The surface this nanobody covers on its target, a CutC family protein (PF03932) from Micrococcaceae, consists of one face of a helix, the end of another helix and the neighbouring loops. Leucines and alanines make up much of it, with exposed backbone and charged side chains alongside. All structures and outcomes here are computed predictions, not laboratory measurements.

Target sequence: MEPSTALEIVATSGRCSRTATAAGADRIEACEALELGGITPGPEVLDDILEHRPALGVHALLRSRPGDFHYEDAELRVMERQARRLARSGVDGLVLGALDAGGAVDLEAVARMAAAGLEVNPELEITMHRAIDASADPVASVTQLLALGIHRVLTSGGRDAAGEGLEVIARMAQAAAGRIQIMAGGGMRAQDIGPARGAGAAAVHFSAKTHYAGTIRVSEQQVRQLRSTLNALTK

Starting binder: QWQLVESGGGLVQAGGSLRLSCTASGFAVSDARSGWYRQTAGNEREWVAFIFINGITLYADSVKGRFTISRDNAKNTVYLQMNSLKPEDTAVYYCAARDMYTGRHSWGQGTPVTVSS

The predicted pose of the binder on its target:
């Protein structure tokens, strides 16, 4: 019997979080402004999301602004304050990332952001987000992150869509050596789940979005389809 | 069985020094993110310091420059060297670690430190 693969869905409201969870999401990534790629959710929206937790919890995006992942010290201090607030609100994990000027993971920045959350809750899970796909060498980046002992990496294998990055995802999973969970995400389609699992992903990440009244919402139908696809593969 | 055991606490006068030890069994400190927290009566636990697997160290502002976290992989022990101690440092100090291989998070029982004026 193979281990189950976790389904993570992005949510920007309590309504979306409840819809995704009821439709089969195992974990929620909470964020705001998904039209801009996602930023740190505000406290009131986050509190509403936290009222209904899926089995693997609610993990909040820690990203103070859109754009690149090269942060000045002042920006890191903002994100440290955000990390403490998110942790005090009761999130189960933080989703974060930073790159240095050379295109490698900025291990000092990642450690600072993680430490700010861990000072409040030492049991927080830490996920490196898709900043890793913008790094010069995502496989080497996983190896660097082993040194920090983070829990998970969200990756599309350095491509716009994870289905195009499966070879790199496999190499990242090998580099992780079972110590960091690889989560496939970014441009994922339901048919990519099987190949991503075959490449070594232990989790899959989707926005499962539809447009409604000028906003983005979670599509219940899409989440149910993703859940069904996963269930068929783990039999 | 994963265990952390703290030692080295006690009574010290302001301006003095203490070194706390935290010995692990069941996992290697070389494969763990380790840290120290402290707690005073009636207050929430406060973070003091972390040491990451690659040796990166981080400190709370209140102890920066006075405290040093380190580890000795051969003794499977994490240390907190506390210098220039102040009465405000009086607390029970707890060691915590997260083992990279299992993901298991462990706490020690705590070691009390009292800094007298």
């Amino acid at each position: 019997m193979e281990p189950s693969t976790a389904l993570e869905i992005v949510a920007t409201s309590g309504r979306c979080s409840r819809t995704a969870t009821a439709a089969g999401a195992d974990r929620i990534e909470a964020c705001e402004a998904l039209e801009l790629g996602g930023i740190t959710p505000g406290p009131e929206v986050l509190d509403d999301i936290l009222e209904h937790r899926p089995a693997l919890g609610v993990h909040a995006l820690l990203r103070s602004r859109p754009g690149d992942f090269h942060y000045e010290d002042a920006e890191l201090r903002v994100m440290e304050r955000q990390a403490r607030r998110l942790a005090r609100s009761g999130v189960d994990g933080l989703v974060l990332g930073a790159l240095d000027a050379g295109g490698a993971v900025d291990l000092e920045a990642v450690a600072r952001m993680a430490a700010a959350g861990l000072e409040v809750n030492p049991e927080l899970e830490i996920t490196m987000h898709r900043a890793i796909d913008a790094s010069a060498d995502p496989v080497a980046s996983v190896t660097q992150l082993l040194a920090l002992g983070i829990h998970r990496v969200l990756t599309s294998g350095g491509r716009d869509a994870a289905g195009e990055g499966l070879e790199v995802i496999a190499r990242m999973a090998q580099a992780a050596a079972g110590r960091i969970q690889i989560m496939a995400g970014g441009g994922m389609r339901a048919q990519d789940i099987g190949p991503a699992r075959g490449a070594g992903a232990a989790a899959v990440h989707f926005s499962a979005k539809t447009h409604y009244a000028g906003t983005i919402r979670v599509s219940e139908q899409q989440v149910r389809q993703l859940r069904s696809t996963l269930n068929a593969l783990t039999k | 069985q994963w265990q952390l055991v703290e030692s080295g606490g006690g009574l010290v006068q302001a301006g003095g020094s203490l070194r706390l030890s935290c010995t692990a069994s069941g996992f290697a400190v070389s494969d763990a993110r380790s840290g120290w927290y402290r707690q005073t009566a009636g207050n929430e636990r406060e973070w003091v310091a972390f040491i990451f697997i690659n040796g990166i160290t981080l400190y709370a502002d209140s102890v920066k420059g006075r405290f040093t976290i380190s580890r000795d992989n051969a003794k499977n022990t994490v240390y907190l060297q506390m210098n220039s101690l102040k009465p405000e440092d009086t607390a029970v100090y707890y060691c915590a670690a997260r083992d990279m291989y299992t993901g298991r998070h462990s706490w020690g029982q705590g070691t009390p430190v009292t800094v007298s004026s």

Numbering runs sequentially along each chain, without an antibody scheme. Initially, the binder's CDR2 lies against the helices, CDR3 reaches the loops, and CDR1 and several framework residues gather around target L118, E119 and P122. Each round edits the reference, meaning the best design so far, and is compared with it.

Round 1 combines R33S in CDR1 with I53L in CDR2. Binder R33 rests against target L118 and hydrogen-bonds to the P122 backbone, while binder I53 touches target A147 and shares a backbone hydrogen bond with it. The predicted effect on binding is strongly unfavorable, so the starting design stays. No reliable bound arrangement emerges, and the damage cannot be assigned to either edit alone.

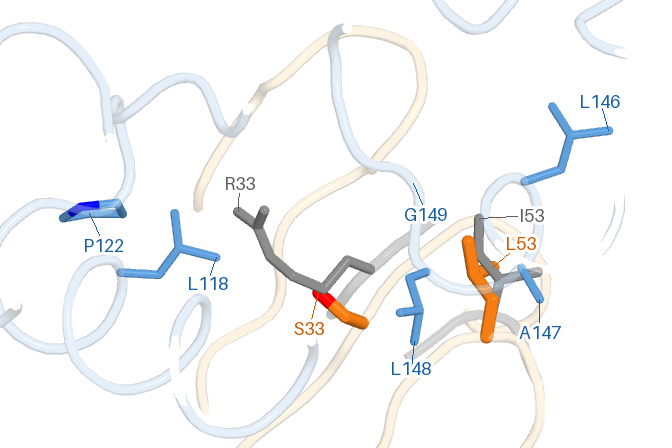
R33S and I53L near target L118, P122 and L146 through G149, with old side chains gray, new ones orange and target residues blue. Here and below, any dashes link polar atoms that lie close in one sampled model; the description keeps to bonds found in a majority of the models.

Round 2 makes N54G in CDR2, where the asparagine lies against target A147 and bonds to it backbone to backbone. The change greatly increases predicted affinity and enters the reference. Glycine keeps the hydrogen bond without the packing, and binder I56 loses contact with target E108. Glycine tolerates backbone angles that are costly for other residues, so it may let this turn meet A147 with less strain.

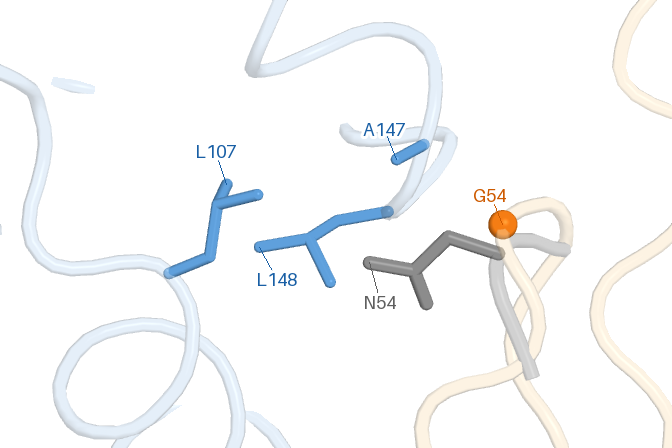
N54G beside target L107, A147 and L148.

Round 3 tries R33I, replacing the arginine that spans target L118 and the P122 backbone. Modelled binding is impaired, and R33 stays. Isoleucine only grazes target L118, L148 and G149. Contacts shift elsewhere too: binder R98 trades its bond to the target G149 backbone for one to L124, and binder H105 loses its bond to P122. A short, branched hydrocarbon probably lacks both the reach and the polar tip this site calls for.

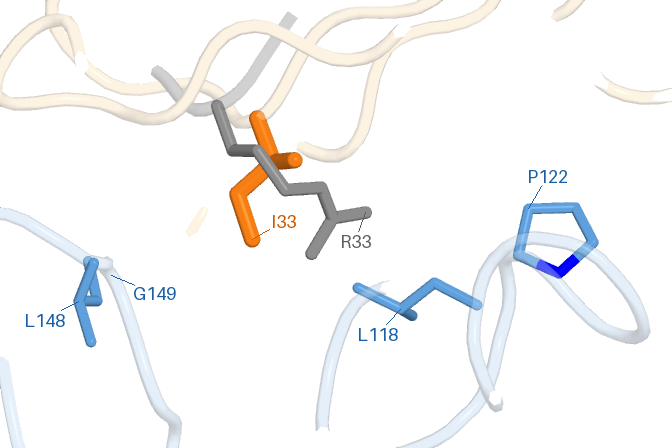
R33I with target L118, P122, L148 and G149.

Round 4 puts H105W in CDR3. The histidine sits against target P122 and E123 and hydrogen-bonds to the P122 backbone. As a result of the edit, computed affinity is lost, so the reference holds. Tryptophan touches the same residues without the hydrogen bond, and its fused rings may be too bulky to lie comfortably on this loop.

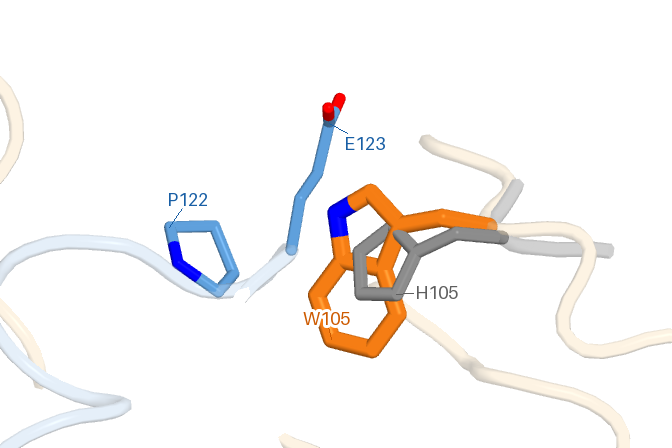
H105W against target P122 and E123.

Round 5 tests G54W, at the glycine whose backbone bonds to that of target A147. Should this edit be made, recognition is expected to deteriorate sharply, and G54 is kept. There is no dependable complex to inspect, but a large ring plausibly crowds the turn or forces it into another shape.

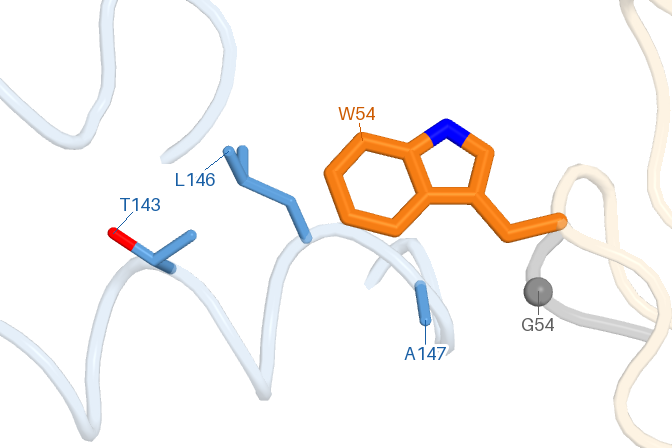
G54W near target T143, L146 and A147.

Round 6 makes I53M next door, at another residue paired with the target A147 backbone. Against the reference, predicted binding is weaker, and the edit is dropped. Methionine retains the bond and adds packing against target A147 and G149, so the contacts do not explain the loss. Perhaps the branched isoleucine holds CDR2 steadier than a flexible chain does.

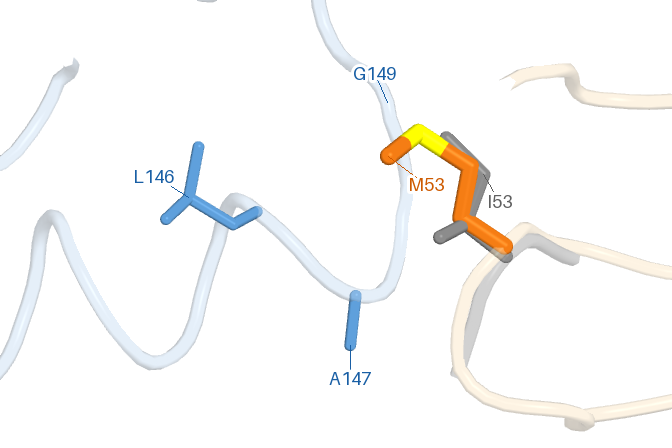
I53M beside target L146, A147 and G149.

Round 7 tries R33M, again at the arginine touching target L118 and bonding to P122. The computed call on binding is unfavorable, leaving R33 in place. Methionine reaches L118 but cannot donate a hydrogen bond from its side chain, and binder R98 also loses its bond to the target G149 backbone. Hydrophobic length apparently covers only part of the arginine's job.

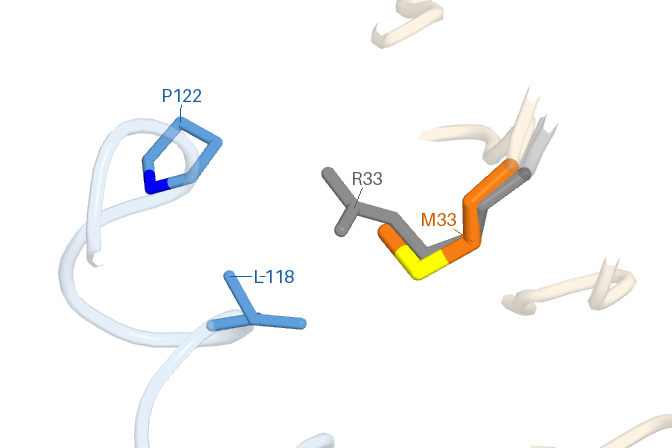
R33M with target L118 and P122.

Round 8 makes H105Y, replacing the histidine that lies on target P122 and E123 and bonds to the P122 backbone. The change leaves predicted affinity about the same and is not carried forward. Tyrosine keeps the packing and gives up the bond. That suggests the bond is dispensable, and that tryptophan's trouble has more to do with size or shape.

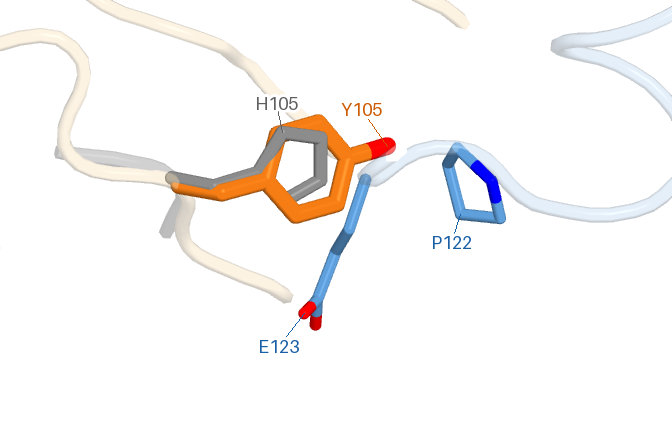
H105Y against target P122 and E123.

Round 9 pairs M100Q with G103Q in CDR3. Binder M100 contacts target L146, G149 and R179, whereas G103 has no lasting partner. Modelled binding is improved, and both edits join the reference. Q100 leaves L146, stays against G149 and R179, and hydrogen-bonds to the target backbone at I150 and R179. Q103 brushes target H151 and R179. An amide seems better suited than methionine to exposed loop backbone, although neither edit is tested alone, so the credit belongs to the pair.

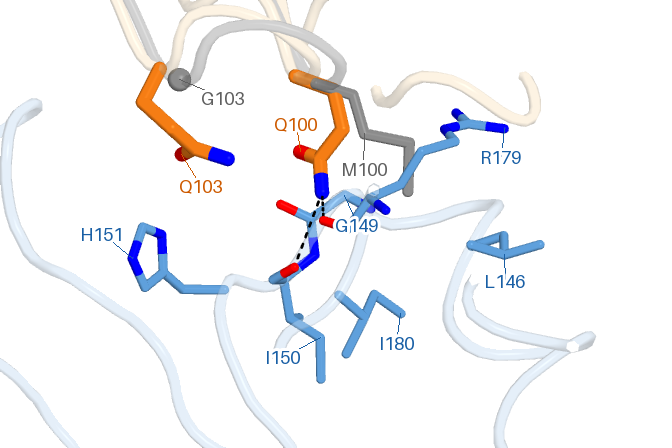
M100Q and G103Q among target L146, G149, I150, H151, R179 and I180.

Round 10 tests R33K, which conserves the charge of the arginine bridging target L118 and P122. Predicted affinity is lost as a result, and arginine remains. Lysine keeps the L118 contact but misses the P122 backbone, while binder Q100 loses its bonds to target I150 and R179. Charge alone appears insufficient, probably because arginine's longer, flat guanidinium tip places a donor where lysine does not.

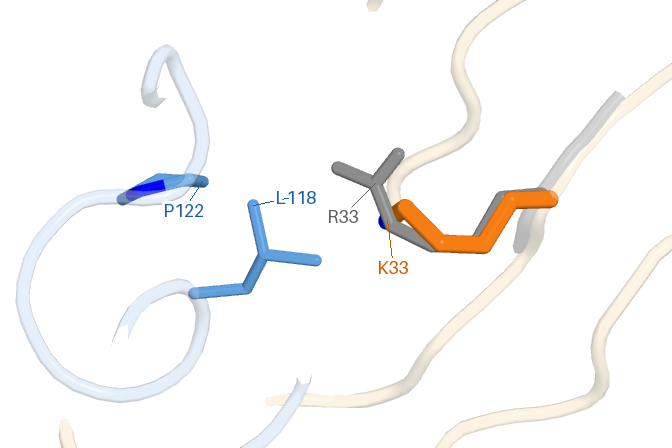
R33K with target L118 and P122.

Round 11 combines I56R in CDR2 with Y101V in CDR3. The isoleucine touches target L107, and the tyrosine leans on target R179. With these edits, recognition is expected to continue essentially unaltered, so the reference stands. R56 keeps the L107 contact and forms a salt bridge with target E108, while V101 scarcely reaches R179. A gain may be cancelling a loss, or both changes may matter little.

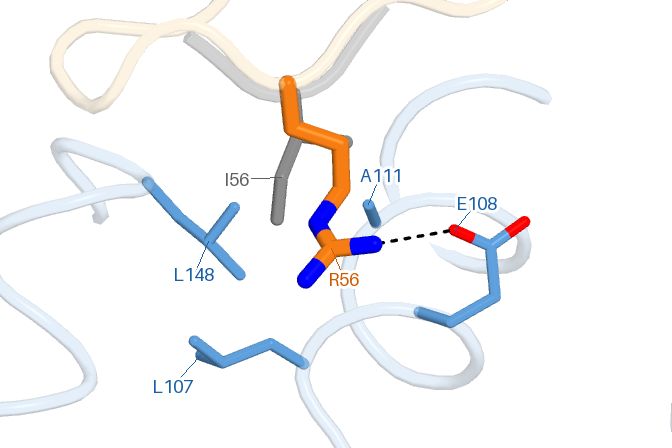
I56R near target L107, E108, A111 and L148.

Round 12 makes Q100E together with Y101V. Binder Q100 touches target G149 and R179 and bonds to the I150 and R179 backbone, and Y101 also rests on R179. Compared with the reference, computed binding is weaker, and neither edit is kept. E100 gains a salt bridge to R179 but loses the backbone bonds, V101 has no steady contact, and binder Y37 and W107 come away from target P122. Since Y101V is tolerated alongside I56R, suspicion falls on glutamate, which cannot donate to backbone carbonyls, though its effect is not isolated.

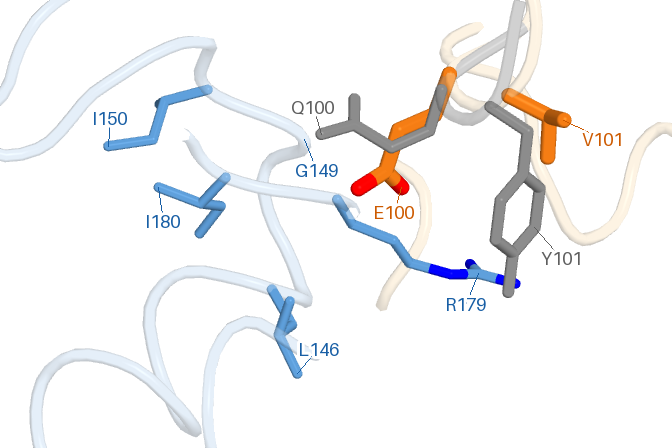
Q100E and Y101V among target L146, G149, I150, R179 and I180.

Round 13 applies H105W to the current reference, where the histidine touches target P122 and E123 without a hydrogen bond. The predicted effect on binding is again unfavorable, and H105 stays. Tryptophan contacts the same residues. With no bond to lose here, excess bulk is the likelier explanation.

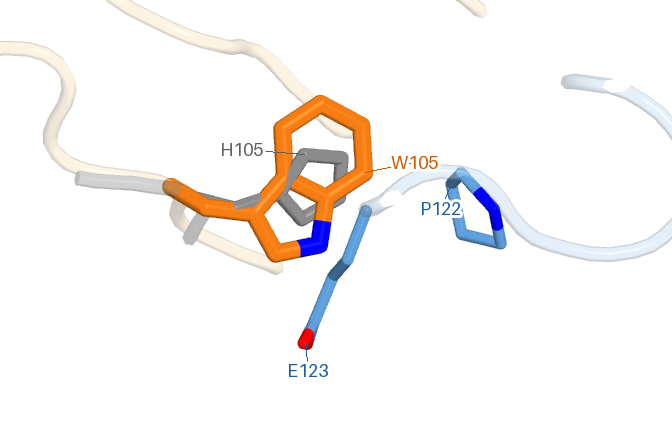
H105W beside target P122 and E123.

Round 14 tries I53Y, at the isoleucine bonded through its backbone to target A147. The change greatly decreases modelled affinity and is discarded. The binder has no well-defined placement, so any reason is conjecture, but an aromatic ring may not fit where the two backbones approach so closely.

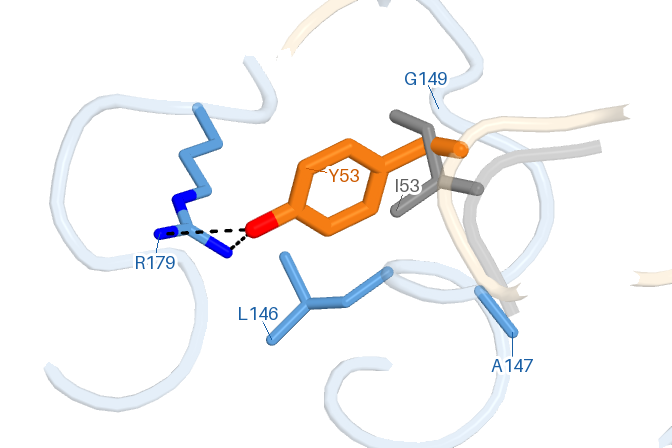
I53Y near target L146, A147, G149 and R179.

Round 15 introduces G54E and L58E in CDR2. The glycine bonds to the target A147 backbone, and the leucine lies on target A111 and R112. Predicted binding is severely impaired, and the reference is unchanged. E54 keeps the backbone bond and touches A147. E58 contacts A111, R112 and A115 but sits near the like charge of target E108, and binder Q100 loses its bonds to the target backbone. Both charge repulsion and the loss of glycine could contribute.

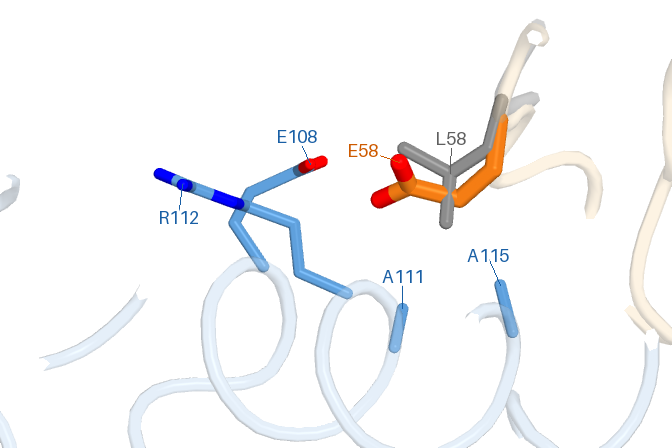
L58E with target E108, A111, R112 and A115.

Round 16 makes H105L, at the histidine resting on target P122 and E123. Computed affinity is gained, and this variant becomes the reference. Leucine covers the same residues, and binder R98 picks up a hydrogen bond to the target E123 backbone. A compact aliphatic side chain probably fits the proline ring better than the aromatic ones do, and it may leave R98 room to settle.

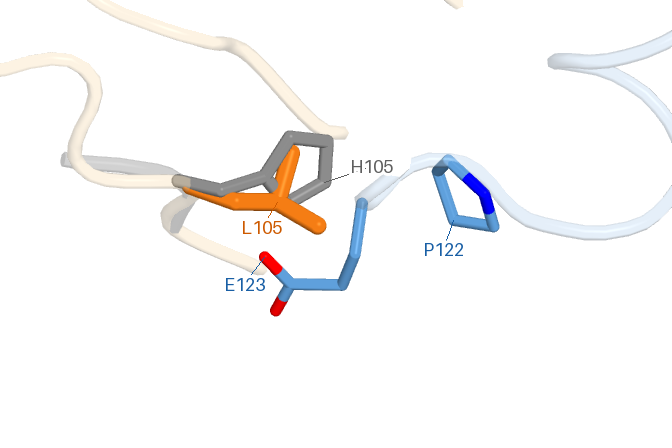
H105L against target P122 and E123.

The best design overall carries N54G, M100Q, G103Q and H105L. It is predicted to bind far better than the start, with a confidently modelled interface.

Final binder: QWQLVESGGGLVQAGGSLRLSCTASGFAVSDARSGWYRQTAGNEREWVAFIFIGGITLYADSVKGRFTISRDNAKNTVYLQMNSLKPEDTAVYYCAARDQYTQRLSWGQGTPVTVSS

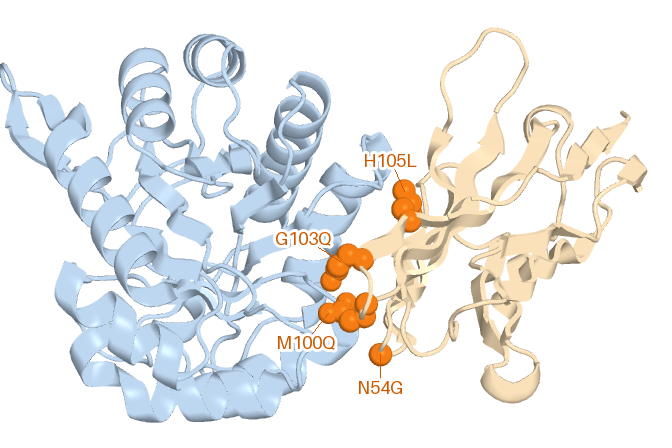
The whole final complex, with the target pale blue, the binder pale orange and the side chains that differ from the start shown as orange spheres.

For this target, the predictions favor a binder that covers the nonpolar helix surface and offers hydrogen bonds to the exposed backbone around it. Binder F50, F52, I56 and L58 supply the cover over target L107, A111, A115, L118 and L148. Framework Y37, R45, W47 and W107 sit around target L118, E119 and P122, though they, like F50 and F52, are never varied.

Binder position 33 does best with arginine, which both touches target L118 and bonds to P122. At the target A147 backbone, the favored pair is I53 followed by G54. In CDR3, the predictions prefer leucine at 105 over target P122, and glutamines at 100 and 103, taken together, which in the final model bond to the target R179 backbone and H151 respectively.

They argue against large aromatics at 53 or 54, tryptophan at 105, and even conservative replacements for R33. Glutamates at 54, 58 and 100 also fare poorly, though only in combined edits. Neither variant with a new salt bridge improves predicted binding, so shape and backbone hydrogen bonding look like better guides here than charge pairing.